Researcher: The target is a DUF4019 domain-containing protein from a Xanthomonadales bacterium, possibly a single domain of it: MVQPLPAAAPPVVVVKVEPPVATALVKRFAAAYSAGDGSQFDEVLADGLQGPVLEQMRTRIASASMRYLEVGEMQWLDGAANLQAQASVRETFVPQGGKRAETRVGQMRWAFQLENGQPKIAGLEFRAN

The starting design is a 63-residue minibinder: NLEDVDLSKFKSKEAREAVKKFAKEKGVKASILKSFAEDFAELDIPEEQAEKFFDGYVELQEQ

Folding the sequences together gives this model.
């Protein structure tokens, strides 16, 4: 009597972040920021990602009374080893202790990569208009 | 009066109407609606989020 070995499922290989997945990541990034949800904000970021833009955003998650990040139309950048996107953004927030909003307008750029098979934001830049 | 508040800067017509309806139903002061429009109307907040976002703003102003 020969018992058959279990059939191996074919592997599912995710080899790069594609535009629909990257768009969903940016939407989650903006939604988490706007909600002030630091845990959800960190979930879409590669481990150990640092930078002055992230520090500013984490500070506003921690301390601003209200915040909203509007992301415009995504533009995809050529020539990089990993997918990159750029969009116009409008950030409006009410500082801690305040009742009136401040607004920042500029261009935000994201780089994307897989981290342990999971799509992540691996780079973040902002340039004010 | 709420009807006198200039909401023309709202990018989303649907969000504008949702905010206006909420303000009328809850008796929100015209001054609060005016400051919201001045601070936030240029954002493109989706209709489905607009009422909750505005409600949070009203709570902040009334503290």
């Amino acid at each position: 009597m020969v018992q058959p070995l279990p059939a191996a499922a074919p592997p599912v290989v995710v080899v790069k972040v594609e535009p629909p997945v990257a768009t969903a990541l940016v939407k989650r990034f903006a939604a988490a920021y706007s909600a002030g949800d630091g845990s959800q904000f960190d979930e879409v970021l590669a481990d150990g990602l640092q930078g002055p833009v992230l520090e500013q955003m984490r500070t506003r998650i921690a301390s601003a009374s209200m915040r909203y990040l509007e992301v415009g139309e995504m533009q995809w950048l050529d020539g990089a080893a990993n997918l990159q996107a750029q969009a116009s953004v409008r950030e409006t927030f009410v500082p801690q202790g305040g009742k009136r909003a401040e607004t920042r307008v500029g261009q935000m750029r994201w780089a994307f990569q897989l981290e342990n098979g999971q799509p992540k934001i691996a780079g973040l830049e902002f340039r004010a208009n | 009066n709420l009807e006198d508040v200039d909401l023309s800067k709202f990018k989303s017509k649907e969000a504008r109407e949702a905010v206006k309806k909420f303000a009328k139903e809850k008796g929100v002061k015209a001054s609060i609606l005016k400051s919201f429009a001045e601070d936030f109307a240029e954002l493109d907040i989706p209709e489905e989020q607009a009422e909750k976002f505005f409600d949070g703003y009203v709570e902040l102003q009334e503290q």

Where do they meet?

Modeller: The target offers strand residues Ser65 to Tyr68, Glu70, Arg90, Thr92 and Val94, plus a loop from Gly98 to Ala101. The binder faces them mainly with its second and third helices and the loop between. Every structure and effect here comes from computation, with nothing measured.

Researcher: Assess whether binder Ser35 to Asn, with Ile45 to Leu, is likely to gain or lose affinity.

Modeller: Likely to gain. On the second helix, Ser35 only rests against target Arg100, while the longer Asn adds a hydrogen bond. In the loop, Leu45 lies against target Tyr68 as Ile did. The new bond may help, but the two substitutions share the credit. This mutant becomes the running best.

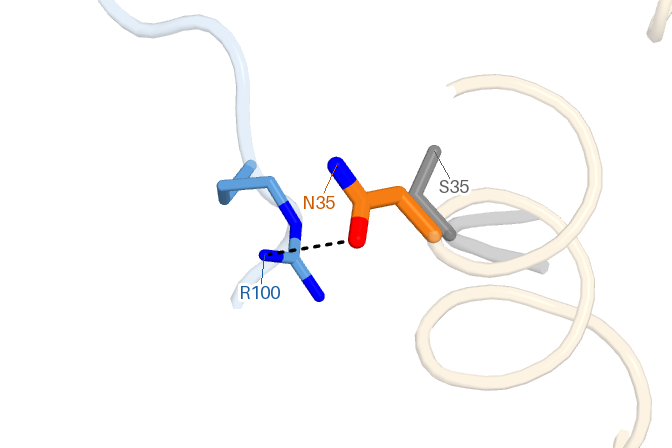
Binder Ser35 to Asn beside target Arg100, with the old side chain gray, the new one orange and target residues blue. Each close-up shows one of several predicted models, with close polar atoms joined by dashes; only those that persist from model to model count as bonds in the text.

Researcher: How does Leu43 to Ala, on the binder's second helix, look for binding?

Modeller: Promising: predicted binding improves. Leu sits against target Tyr68, Arg90 and Thr92, whereas Ala only grazes them and Glu70. Binder Asp44 also loses its backbone hydrogen bond to Glu70, while binder Lys11 is no longer near the similarly charged Arg90. Less crowding or repulsion might explain the gain. Ala43 joins the running best.

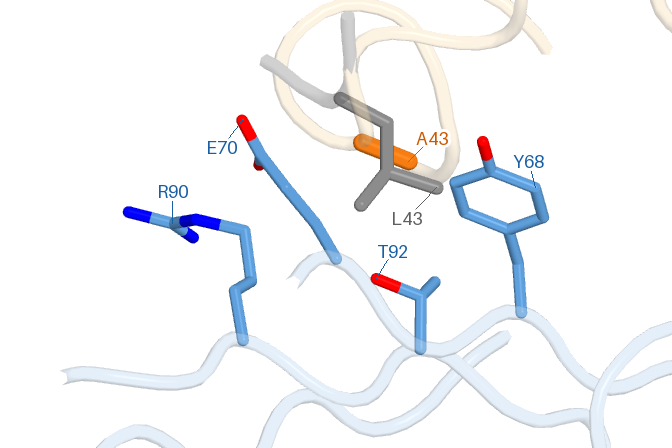
Binder Leu43 to Ala, with target Tyr68, Glu70, Arg90 and Thr92.

Researcher: Does the mutant with binder Asp44 to Gly and Gln61 to Asn lose affinity?

Modeller: Yes, the predicted loss is large. In the running best, loop residue Asp44 touches target Glu70, and Gln61 on the third helix hydrogen bonds with target Lys99. The mutant has no reliable placement, so its contacts are unknown and either substitution could be responsible.

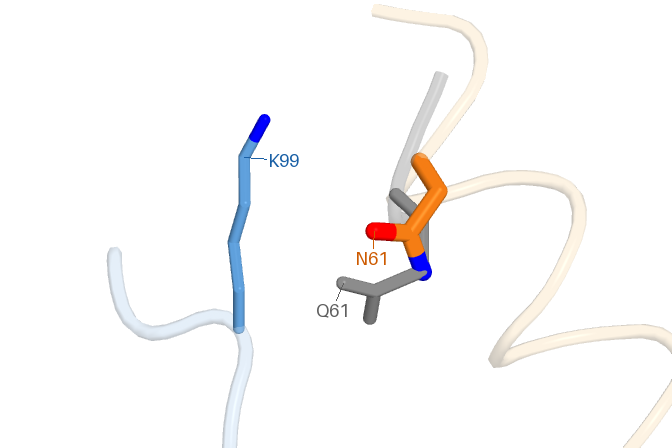
Binder Gln61 to Asn near target Lys99, with the mutant laid onto the earlier design's pose.

Researcher: Is Gln61 to Asn alone likely to gain or lose affinity?

Modeller: Likely to lose, though less than the pair. Gln61 bonds to target Lys99 through its own backbone and also to that residue's backbone. Asn keeps only the latter bond, and binder Gln63 loses its backbone bond to Lys99. An amide one carbon shorter probably shifts the helix end.

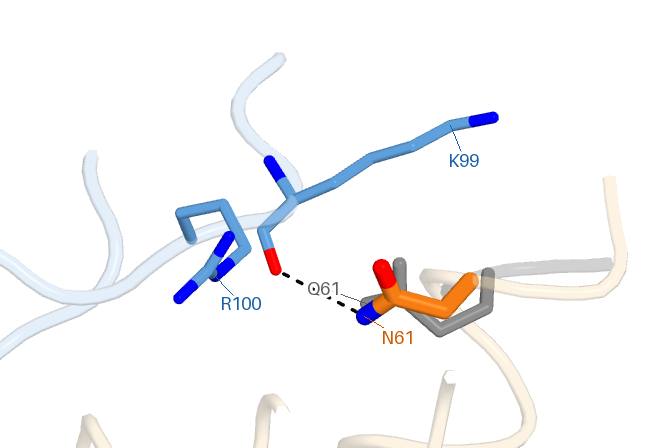
Binder Gln61 to Asn, with target Lys99 and Arg100.

Researcher: How do binder Asp39 to Ile and Ala43 to Gln look together?

Modeller: Very poor; predicted binding deteriorates sharply, with no dependable pose. Asp39, on the second helix, forms a salt bridge with target Arg100 and a hydrogen bond to the backbone of Ala101. An Ile side chain can make neither, and Gln puts bulk back at 43. Either could matter.

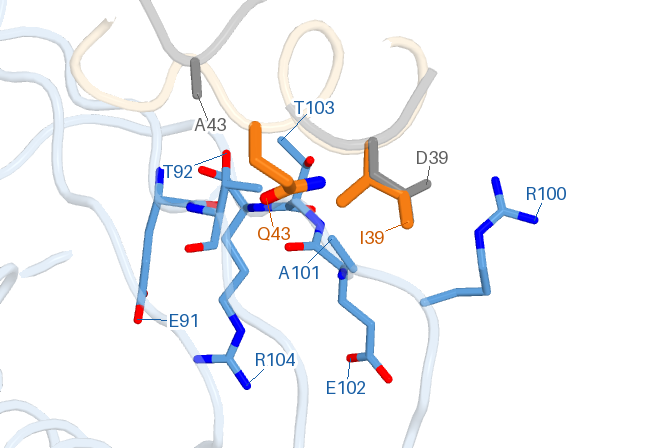
Binder Asp39 to Ile and Ala43 to Gln, laid onto the earlier design's pose, with target residues including Thr92, Arg100 and Ala101.

Researcher: Does Phe53 to Asp, on the binder's third helix, cost affinity?

Modeller: Yes, a great deal in the prediction. The ring covers target Met66, Arg67 and Tyr68, but Asp reaches only Met66. Binder Phe40 also loses contact with target Val94 and Ala101, despite gains around binder positions 42 to 44. A short, charged side chain seems a poor substitute on this largely nonpolar patch.

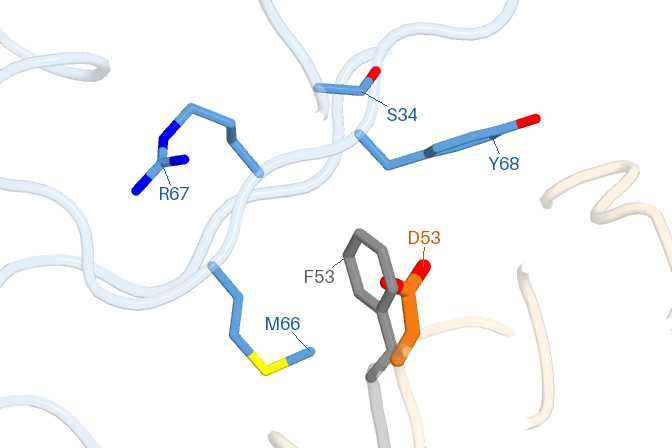
Binder Phe53 to Asp, with target Ser34, Met66, Arg67 and Tyr68.

Researcher: Assess binder Asp44 to Gly by itself.

Modeller: Likely to lose heavily, and no trustworthy pose emerges. Asp44 lies against target Glu70, another acid, so removing it might seem helpful. Gly may make the loop too flexible, or the lost contact may matter more than the repulsion. This substitution alone could account for the earlier pair's large drop.

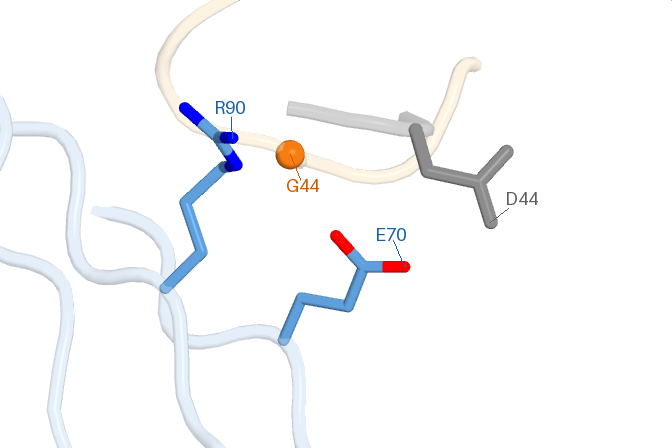
Binder Asp44 to Gly, laid onto the earlier design's pose, with target Glu70 and Arg90.

Researcher: How does binder Phe40 to Tyr look, combined with Ala43 to Leu?

Modeller: Poor; modelled binding falls steeply and the placement is uncertain. Phe40, on the second helix, nestles among target Met66, Thr92, Val94 and Ala101, where an added hydroxyl may lack room or a partner. Leu43 also undoes an earlier gain, so Tyr cannot take all the blame.

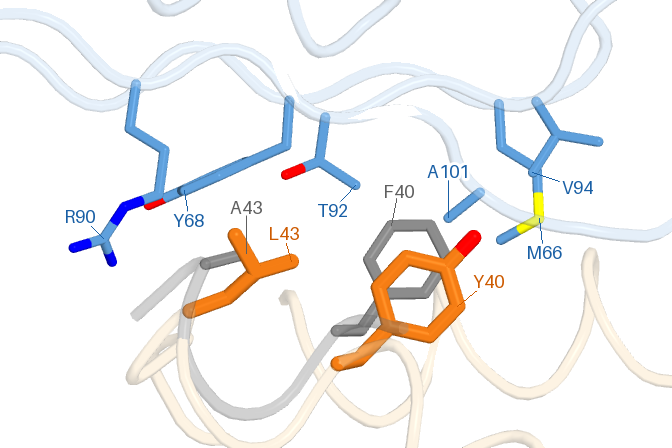
Binder Phe40 to Tyr and Ala43 to Leu, with target Met66, Tyr68, Arg90, Thr92, Val94 and Ala101.

Researcher: Does binder Phe40 to Ile with Ala43 to Ile lose affinity?

Modeller: Yes, a large loss is expected, with no credible pose. Ile lacks the broad ring that spans target Met66 to Ala101 across the site, and it is bulkier than Ala43. Branching close to the backbone also suits helices less well. These possibilities cannot be separated here.

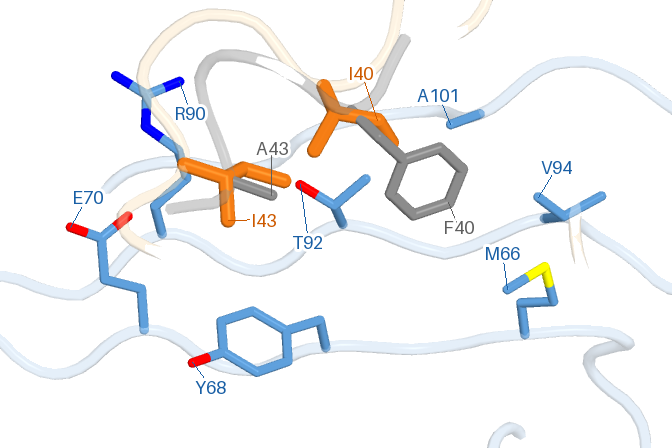
Binder Phe40 to Ile and Ala43 to Ile, with target residues including Met66, Tyr68, Thr92 and Val94.

Researcher: Is binder Glu42 to Gln with Phe53 to Glu likely to gain or lose?

Modeller: Likely to lose. On the second helix, Gln42 trades Glu's salt bridge with target Arg90 for packing and a backbone hydrogen bond. Glu53 merely brushes target Met66, Arg67 and Tyr68, and binder Phe40 again loses Val94 and Ala101. New contacts, including binder Gln49 against target Tyr68, may explain why the drop is smaller than with Asp53.

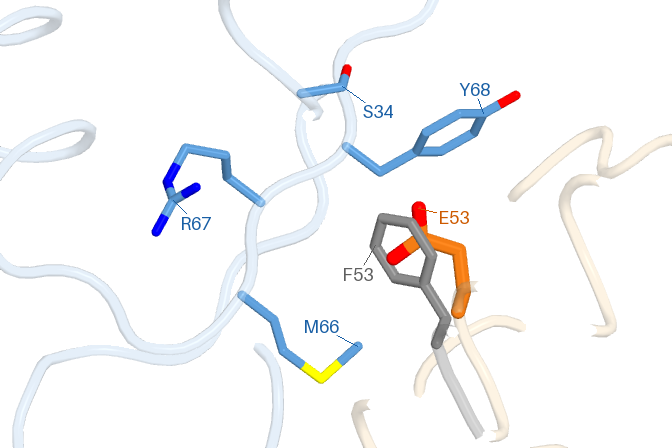
Binder Phe53 to Glu, with target Ser34, Met66, Arg67 and Tyr68.

Researcher: How do binder Asp39 to Asn and Asp44 to Glu look?

Modeller: Poor; computed binding is much weaker, without a settled pose. Asn keeps Asp39's shape but lacks the charge that pairs with target Arg100. Glu44 lengthens an acid already beside target Glu70. Both substitutions look conservative, yet either could upset the local charge balance.

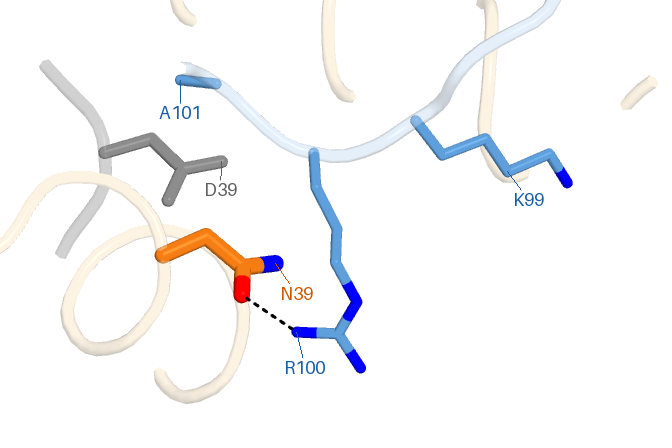
Binder Asp39 to Asn, with target Lys99, Arg100 and Ala101.

Researcher: Does binder Glu3 to Asp with Phe54 to Leu lose affinity?

Modeller: No, it is predicted to gain. Position 3 is in a loop and 54 is on the third helix, and neither touches the target consistently, before or after. The contacts don't explain this result, though an effect on the binder's own fold is possible. Both substitutions enter the running best.

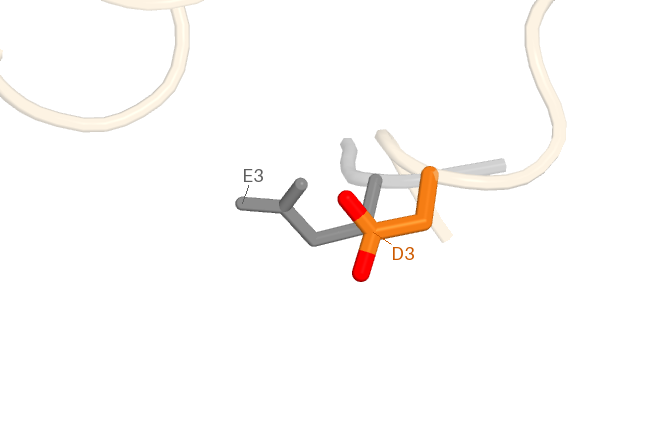
Binder Glu3 to Asp, with no target residue close enough to be drawn.

Researcher: Assess binder Phe40 to Tyr together with Phe53 to Leu.

Modeller: Likely to lose a lot, with the placement unresolved. Both Phe rings touch target Met66, with Phe40 extending to Val94 and Phe53 to Tyr68. Tyr adds polarity, while Leu stays nonpolar but gives up the flat aromatic face. Tyr40 now appears in two large losses, though never alone.

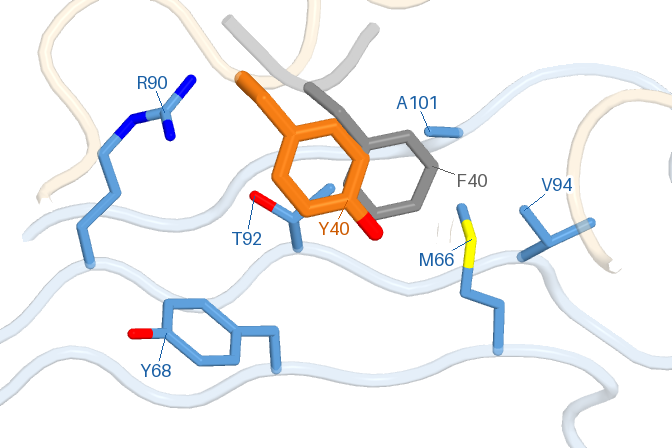
Binder Phe40 to Tyr, with target Met66, Tyr68, Arg90, Thr92, Val94 and Ala101.

Researcher: How does binder Asn35 to Lys with Gln61 to Trp look?

Modeller: Poor; expected binding drops markedly, and no convincing complex appears. Asn35 rests on target Arg100, so Lys would bring two positive charges together. Trp replaces the slim amide at target Lys99 with a bulky ring. Either could disturb the hold on this target loop.

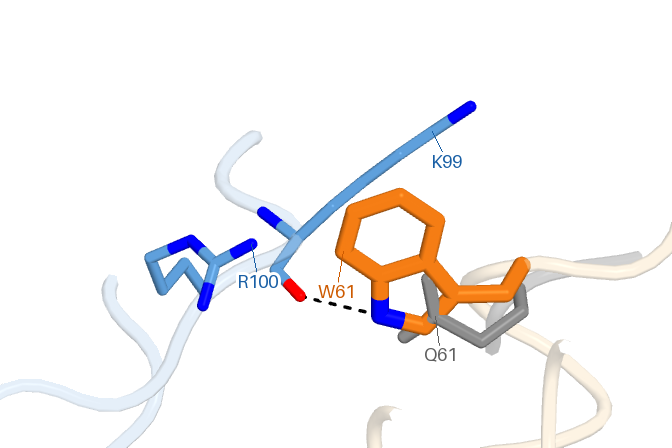
Binder Gln61 to Trp, with target Lys99 and Arg100.

Researcher: Does binder Ala43 to Gly with Leu60 to Ala lose affinity?

Modeller: Yes, substantially in the prediction, and the pose is unreliable. Leu60, on the third helix, lies against target Ser65, Val94 and Lys99, which Ala would struggle to span. Ala43 has little target contact to lose, but Gly tends to loosen helices. Their separate effects are unknown.

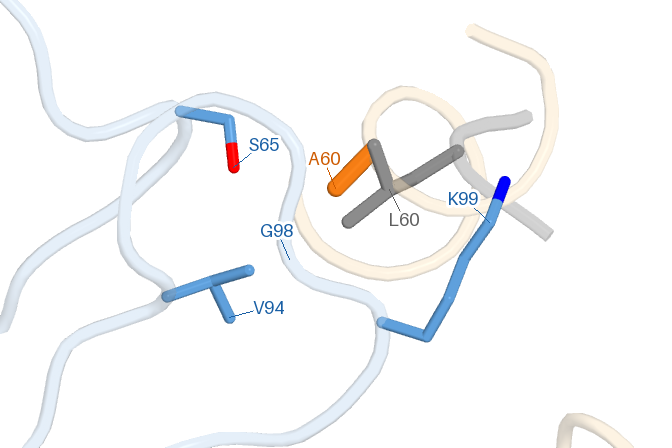
Binder Leu60 to Ala, with target Ser65, Val94, Gly98 and Lys99.

Researcher: Is binder Glu38 to Asp with Leu45 to Tyr likely to gain or lose?

Modeller: Likely to lose by a wide margin. On the second helix, Glu38 forms a salt bridge with target Arg100, which the shorter Asp hardly reaches. Tyr45 still meets target Tyr68, but its neighbours rearrange: binder Ala43 and Asp44 gain contacts there, Pro46 loses its own, and Phe53 leaves target Arg67. The lost bridge, the larger ring or both may be responsible.

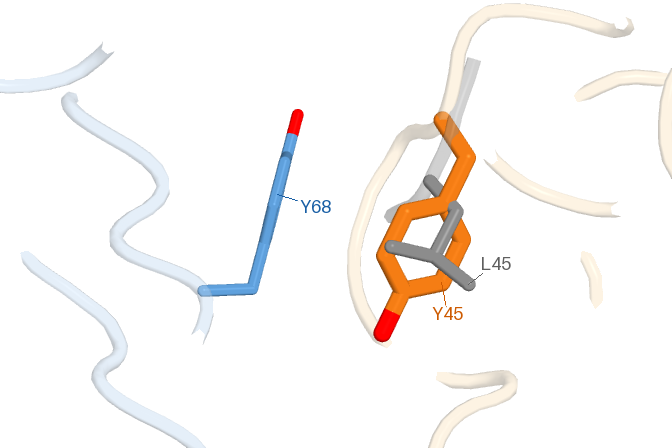
Binder Leu45 to Tyr, with target Tyr68.

Researcher: How does Tyr57 to Glu, on the binder's third helix, look?

Modeller: Poor; predicted binding deteriorates greatly, leaving no reliable pose. Tyr57 both leans on target Met66 and hydrogen bonds to Arg100. Glu could in principle pair with that arginine, but it offers Met66 little nonpolar surface. The ring and its polar tip apparently suit this spot better than a charge.

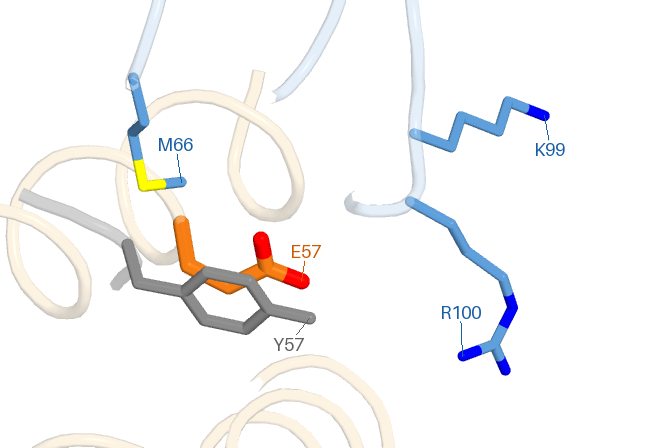
Binder Tyr57 to Glu, with target Met66, Lys99 and Arg100.

Researcher: Which design is best overall?

Modeller: The one carrying Glu3 to Asp, Ser35 to Asn, Leu43 to Ala, Ile45 to Leu and Phe54 to Leu. It is predicted to bind far better than the start, with a confidently modelled interface. Its sequence is: NLDDVDLSKFKSKEAREAVKKFAKEKGVKASILKNFAEDFAEADLPEEQAEKFLDGYVELQEQ

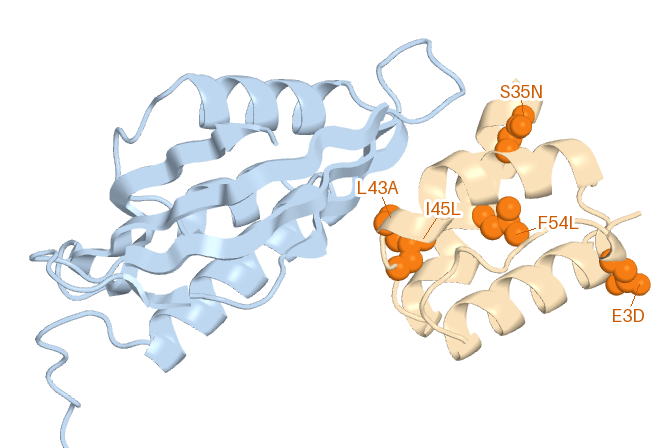
The whole final complex, with the target pale blue, the binder pale orange and side chains that differ from the start as orange spheres.

Researcher: What does this target want from a binder?

Modeller: The predictions favor a nonpolar centre with polar contacts around it. Binder Phe40, Phe53, Tyr57 and Leu60 cover the target surface around Met66, Tyr68 and Val94, with Leu45 and Pro46 also against Tyr68. At the edges, binder Glu38 and Asp39 pair with target Arg100 beside a neutral Asn35, Glu42 pairs with Arg90, and Gln61 and Gln63 hydrogen bond to Lys99. At position 43, Ala is favored over Leu.

The clearest things to avoid, each seen alone, are an acid at binder position 53 or 57, Gly at 44 and the shorter Asn at 61. Evidence from paired substitutions is less certain, but it argues against replacing Phe40, shrinking Leu60, shortening Glu38, removing the charge at 39 or 42, or putting Lys35 beside the target's Arg100.